Nanobody variants against a Leuconostoc bacteriocin immunity protein

A methionine, flexible and nonpolar, sits among charged and polar neighbours on a helix of the target, a bacteriocin immunity protein from Leuconostoc. The site also takes in a second helical stretch and a loop of serines and aspartates. All structures and outcomes here are computed, and none rests on a binding measurement.

Target sequence: MNRKKTQFWQMVNEIATDSSSDISRQEREILAHANQNMEHGIDDIKVAEDLKYKLSEQFITQGRLSATLVPIQSELLRLYLGYGRRDNISL

Starting nanobody: EVQLVESGGGLVQAGGSLRLSCVASGITISNLLMAWYRQPPGNERDWVATIIKGLTFYADSVKGRFTVSRDNAKNTLYLQMNSLEPEDTATYYCWDSRNRIWGQGTLVTVSS

Here is the predicted structure of the unmutated complex.
């Protein structure tokens, strides 16, 4: 896994474990789950796809995501474009 | 009281550089997630850059041109903006994730 992807997962971990952050319990659980999968050696592409899906569901359900998570969404699209054009999921 | 005060904006020619500062008071920023956002005229605020501890992340539109950093001794967040383009014209805001506060903003105008 390259340096930029490694730094991305470090950011996910830092946000998930920062108790002073403004993210919701549900948002924190989503990030924590991604961290656990990475720690258990699940393929990073699969973890990233699951994370994209869960954040999209959260946005649709709640109508918003915390501003703290914006860099996570942006970096997911940049680092993990996925097969085809999955970054074009309609909202 | 927690305050964030941005400065360093102004009028600059395309291709030019500016450094924005965000001085924090009432809070120590050294371990916080801090970010820069910008609001182009008539538009919503867009994410620009984030720093959390020693890690930095950038929106695609500014990557390679902008650098976020902080000086813990001065409790100050910086945004170095190079190779400015007219599309970078916006009010730039500093943001603190812990208190969900914004500064007053500093206007950057990039002319062709």
């Amino acid at each position: 896994m390259n340096r930029k992807k490694t730094q991305f997962w470090q950011m996910v971990n830092e946000i998930a474990t920062d108790s002073s952050s403004d993210i919701s319990r549900q948002e924190r659980e989503i990030l924590a789950h991604a961290n656990q999968n990475m720690e258990h050696g699940i393929d990073d592409i699969k973890v990233a796809e699951d994370l994209k899906y869960k954040l999209s569901e959260q946005f649709i359900t709640q109508g918003r995501l915390s501003a703290t998570l914006v860099p996570i969404q942006s970096e997911l699209l940049r680092l993990y474009l996925g097969y085809g054009r999955r970054d074009n999921i309609s909202l | 009281e927690v305050q964030l005060v941005e400065s360093g904006g102004g009028l600059v020619q395309a291709g030019g550089s500016l450094r924005l500062s965000c001085v924090a008071s009432g809070i120590t920023i050294s371990n916080l997630l801090m970010a820069w956002y910008r609001q182009p005229p008539g538009n919503e605020r867009d994410w620009v850059a984030t720093i959390i501890k020693g890690l930095t992340f950038y929106a695609d539109s500014v990557k390679g041109r902008f650098t976020v950093s902080r000086d813990n001794a001065k409790n100050t967040l910086y945004l170095q903006m190079n190779s400015l383009e007219p599309e970078d014209t916006a009010t730039y805001y500093c943001w603190d994730s812990r208190n969900r506060i914004w500064g007053q903003g500093t206007l950057v105008t990039v002319s062709s």

Numbering is sequential along each chain, without an antibody scheme. Every change is in the binder, and each variant is built from and compared with the incumbent, the best design so far. Initially, the binder's CDR2 lies against the helix bearing target Met11, CDR3 meets the target loop at Ser20 and Asp22, and framework residues cover target Ala67 and Pro71.

The first variant combines p.Ile52Asn and p.Phe57His in CDR2, and it underperforms in silico. In the incumbent, Ile52 rests on target Glu14, and Phe57 on target Gln7, Phe8, Met11 and Glu75. The variant has no reliable modelled placement. Both replacements are more polar and may suit this partly hydrophobic surface poorly, but their effects cannot be separated.

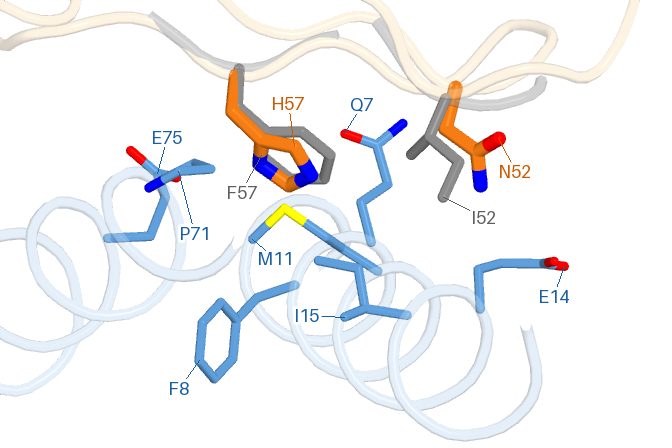
p.Ile52Asn and p.Phe57His laid onto the incumbent's pose near target Phe8, Met11 and Glu14, with old side chains gray, new ones orange and target residues blue. Here and below, any dashes link polar atoms that lie close in one sampled model; only those that persist from model to model count as bonds in the text.

With p.Leu33Phe in CDR1, predicted affinity is lower. Leu33 makes a nonpolar contact with target Ile15, whereas the phenylalanine variant cannot be docked with confidence. A rigid ring may be too bulky here.

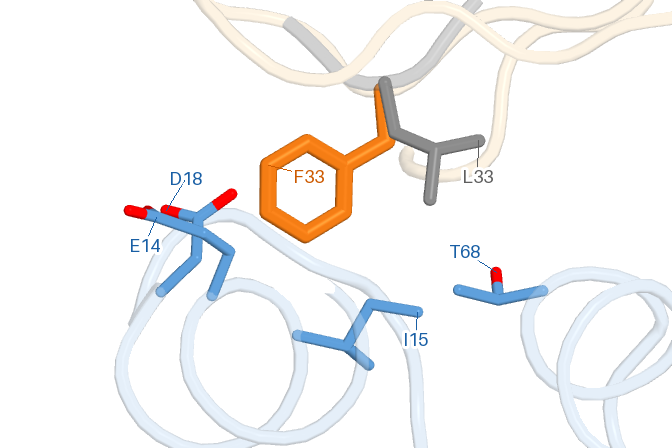
p.Leu33Phe beside target Ile15, Asp18 and Thr68.

The CDR3 change p.Arg98Pro is predicted to be highly advantageous and is carried forward. Both residues lie against target Ser20, but the pose shifts. Binder Leu33 moves from target Ile15 to Thr68, binder Trp47 trades target Val70 and Ser74 for Met11, and binder Tyr37 picks up target Val70. Proline restricts the backbone and may hold CDR3 in a shape that suits the target loop.

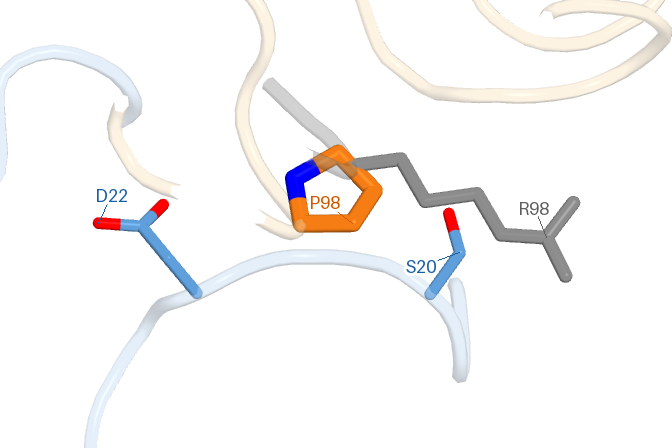
p.Arg98Pro beside target Ser20 and Asp22.

Next door, p.Ser97Glu leaves the design far less likely to bind, by the model. The small Ser97 hydrogen-bonds to the backbone and side chain of target Asp22 and to target Thr68. Glutamate yields no dependable pose, plausibly because it is longer and brings a negative charge up to the aspartate.

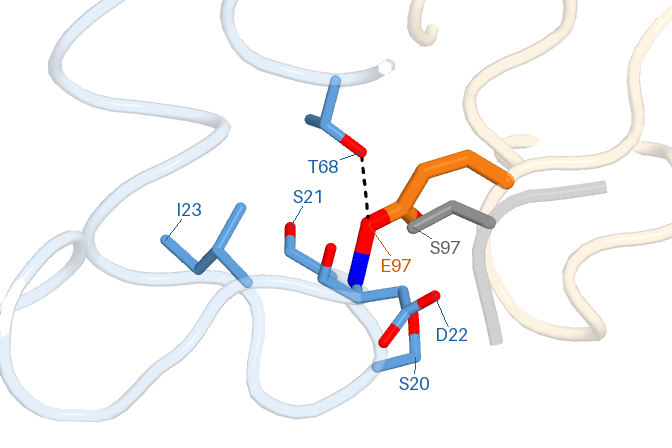
p.Ser97Glu beside target Ser21, Asp22 and Thr68.

Also in CDR3, p.Arg100Lys is predicted to be tolerated, with no clear gain, so the incumbent stays. Arg100 lies against target Asp22, forming a salt bridge with it and a hydrogen bond to its backbone. Lysine retains only the packing, while an unfavorable pairing of binder Lys63 with target Arg78 disappears. A flexible, positive side chain may be enough beside this acid.

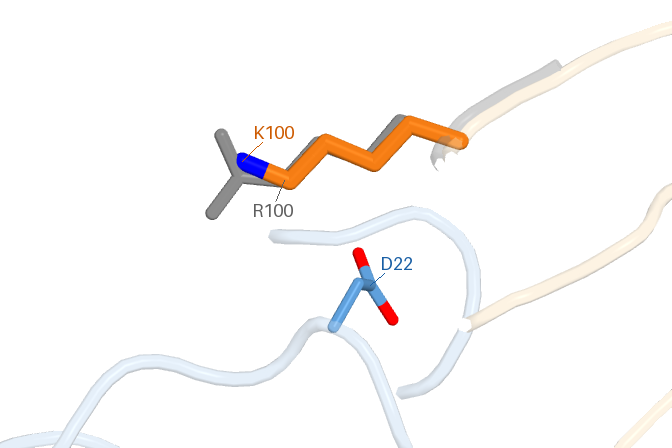
p.Arg100Lys beside target Asp22.

The variant p.Ser97Gly underperforms by a wide margin in silico. Glycine removes the hydroxyl available to target Asp22 and Thr68, and no convincing complex emerges. Since it adds neither bulk nor charge, the result suggests that serine's hydrogen bonds matter, although extra backbone freedom could contribute.

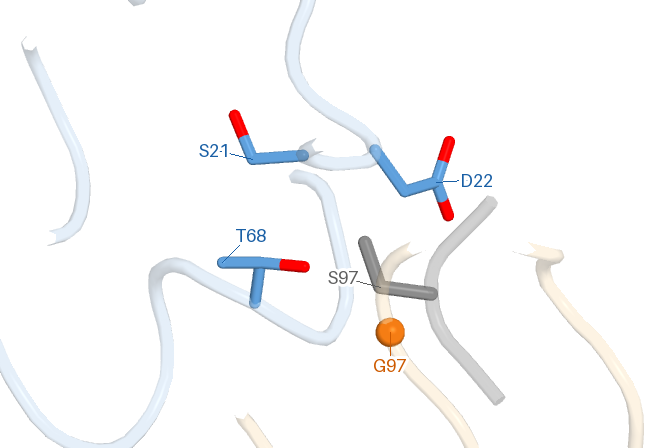
p.Ser97Gly beside target Ser21, Asp22 and Thr68.

For p.Leu33Ile in CDR1, the model finds binding less likely. Leucine touches target Thr68, and isoleucine reaches target Ile15 and Asp18 as well. The pose shifts, however: binder Trp47 leaves target Met11 and Glu75 for Val70 and Ser74, and binder Tyr37 loses target Val70. With phenylalanine also disfavored, leucine's shape appears to matter more than added local contact.

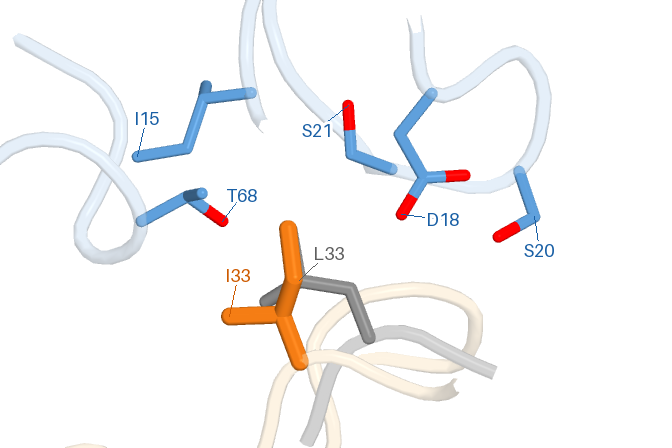
p.Leu33Ile beside target Ile15, Asp18 and Thr68.

Predicted affinity is much lower with p.Arg100Tyr. Arginine's salt bridge and hydrogen bond to target Asp22 give way to an uncertain binding mode. Lysine lacks those bonds too and is tolerated, so the likelier cause is the loss of positive charge or the stiff aromatic ring.

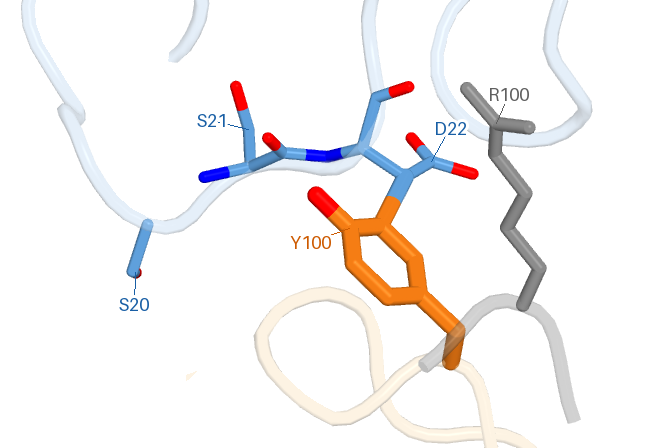
p.Arg100Tyr beside target Ser20, Ser21 and Asp22.

Together, p.Ser30Lys in CDR1 and p.Leu55Val in CDR2 outperform the incumbent in silico, and both are kept. Position 30 has no persistent contact with the target in either form, and valine sits against target Glu14 just as leucine does. The contacts do not explain the gain, and neither change can be credited alone.

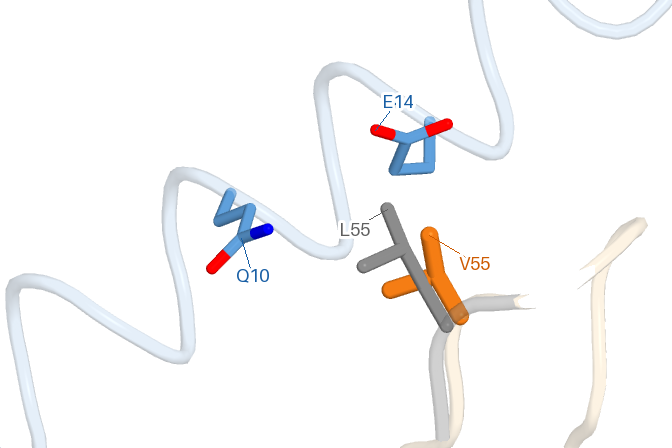
p.Leu55Val beside target Gln10 and Glu14.

A variant with p.Phe57Leu in CDR2 has higher predicted affinity and becomes the incumbent. Phenylalanine by now lies on target Gln10, Met11 and Glu14, whereas leucine settles on target Phe8 and Met11, a wholly nonpolar pair. As the pose shifts, binder Thr50 and Ile52 also reach target Met11, and binder Leu33 regains target Ile15. Better hydrophobic packing probably outweighs the loss of binder Tyr37's hydrogen bond to the backbone of target Ala67.

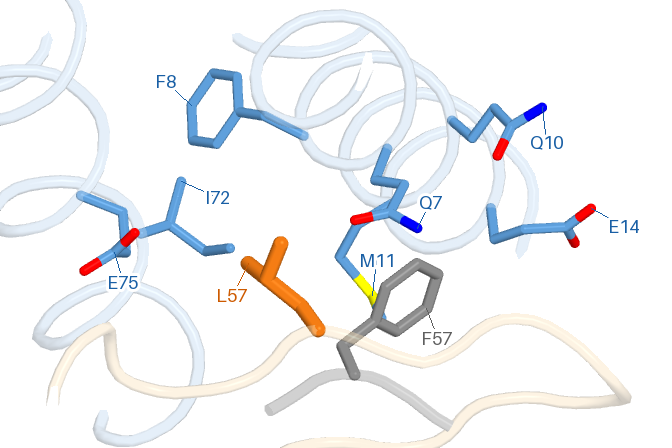
p.Phe57Leu beside target Phe8, Gln10, Met11 and Glu14.

Combining p.Val55Leu with p.Pro98Arg is predicted to be severely damaging. Val55 covers target Gln10, Met11 and Glu14, and Pro98 meets target Ser20; with both starting residues restored, the model settles on no clear pose. This agrees with the earlier benefit of proline, though leucine may share the responsibility.

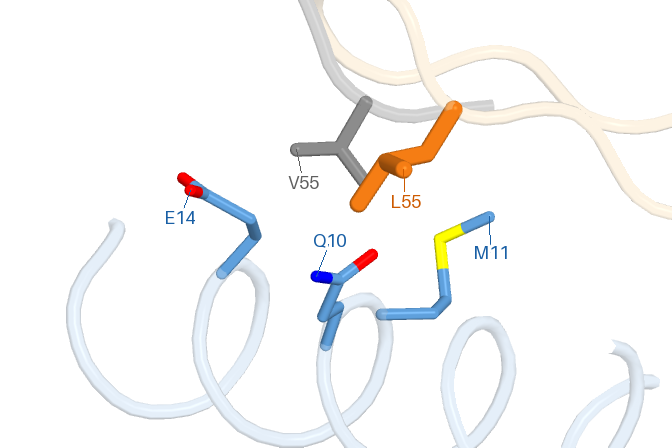
p.Val55Leu beside target Gln10, Met11 and Glu14.

The pair p.Leu32Met in CDR1 and p.Ile52Tyr in CDR2 greatly underperforms in silico. Leu32 only grazes target Ser20, while Ile52 fits against target Met11, Glu14 and Asp18. The variant's placement is unresolved. Crowding by tyrosine is a reasonable explanation, but an effect of methionine is not excluded.

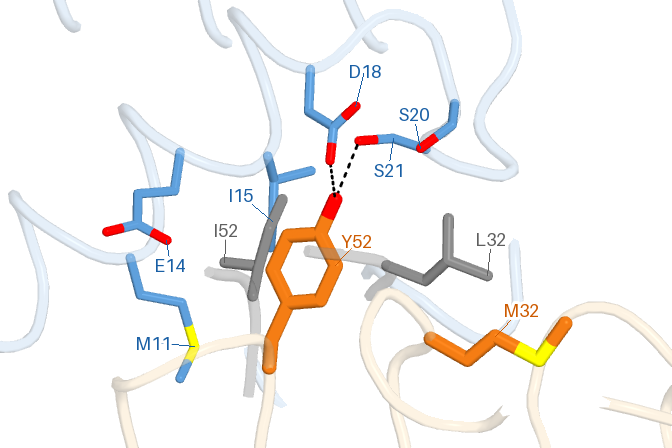
p.Ile52Tyr and p.Leu32Met near target Met11, Glu14, Asp18 and Ser20.

With p.Ile52Ala and p.Pro98Lys, binding is much less likely, by the model. Alanine keeps target Met11 and Glu14 but loses Asp18, and lysine still touches target Ser20. The CDR2 backbone gains hydrogen bonds to target Gln10 and Glu14. However, binder Lys53 loses its salt bridge to target Glu14, and binder Ser97 its bond to the target Asp22 backbone. Reduced packing, a looser CDR3 or both could be responsible.

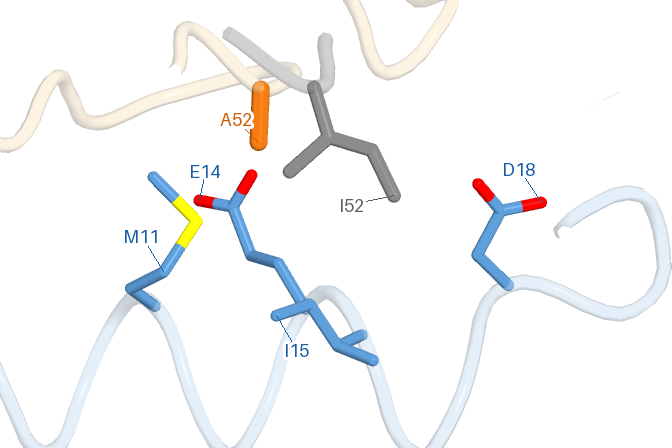
p.Ile52Ala beside target Met11, Glu14, Ile15 and Asp18.

The change p.Leu57Gly sharply lowers predicted affinity. Glycine has no side chain to replace leucine's against target Phe8 and Met11, and no trustworthy pose is found. This patch appears to need a hydrophobic partner.

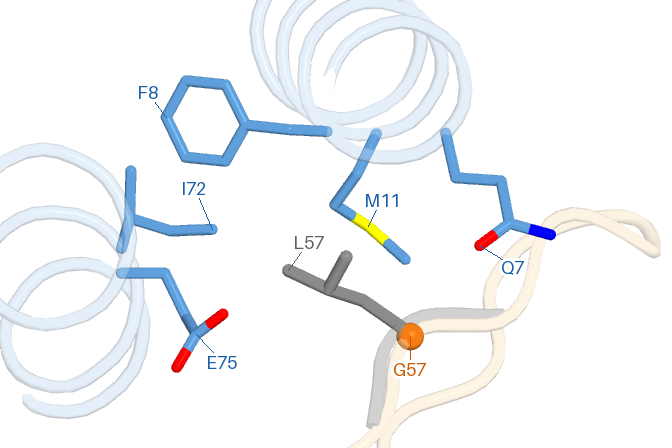
p.Leu57Gly laid onto the incumbent's pose near target Phe8 and Met11.

In CDR3, p.Trp95Thr with p.Pro98Leu is predicted to be very damaging. Trp95 spans target Asp22 and Ala67, and Pro98 rests on target Ser20, but the variant lacks a well-defined position on the target. It gives up both a broad aromatic surface and a backbone constraint, and either could account for the result.

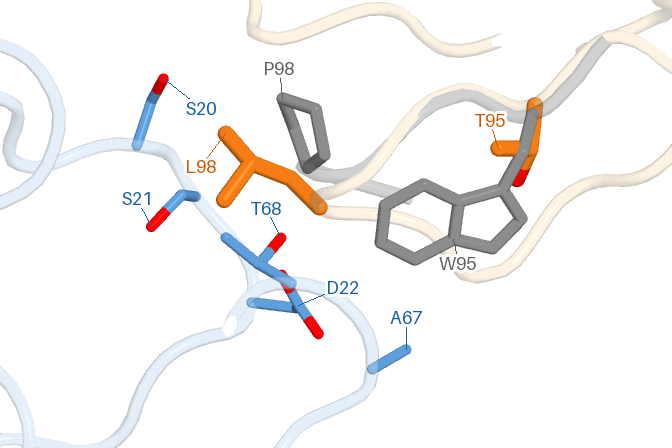
p.Trp95Thr and p.Pro98Leu laid onto the incumbent's pose near target Ser20, Asp22 and Ala67.

With p.Val55Thr in CDR2, predicted affinity is essentially unchanged, and the incumbent is retained. Threonine has nearly the shape of valine and touches the same target residues, Gln10, Met11 and Glu14. These partly polar surroundings seem to accept a hydroxyl in place of a methyl group.

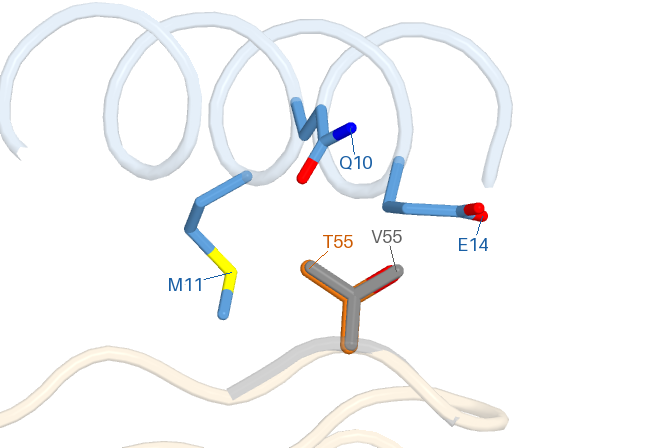
p.Val55Thr beside target Gln10, Met11 and Glu14.

The best design overall carries p.Ser30Lys, p.Leu55Val, p.Phe57Leu and p.Arg98Pro. It far outperforms the starting nanobody in silico, and its interface is modelled with confidence.

Final nanobody: EVQLVESGGGLVQAGGSLRLSCVASGITIKNLLMAWYRQPPGNERDWVATIIKGVTLYADSVKGRFTVSRDNAKNTLYLQMNSLEPEDTATYYCWDSPNRIWGQGTLVTVSS

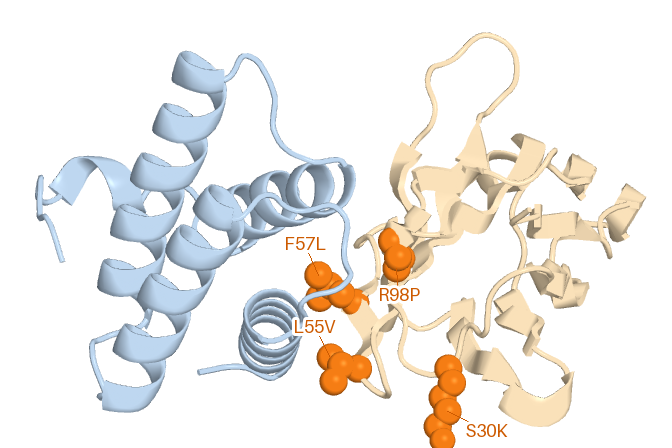
The whole final complex, with the target pale blue, the binder pale orange and side chains that differ from the start as orange spheres.

Against this target, the predictions favor medium-sized aliphatic side chains around the first helix. Leucine is preferred at binder position 57, over target Phe8 and Met11, and at 33, against target Ile15, Ser21 and Thr68. Position 55 accepts either valine or threonine. Ile52 also covers target Met11, although its replacements are tested only alongside other changes. Salt bridges from binder Lys53 to target Glu14 and from binder Asp60 to target Arg78 complete the modelled helical interface, without being tested directly.

At the target loop, the predictions favor serine at binder position 97 to hydrogen-bond with target Asp22, proline at 98 against target Ser20, and arginine or lysine at 100. Binder Trp95 is best retained, though its role is not isolated. They argue against phenylalanine or isoleucine at 33, tyrosine at 100, glutamate at 97, and glycine at either 57 or 97.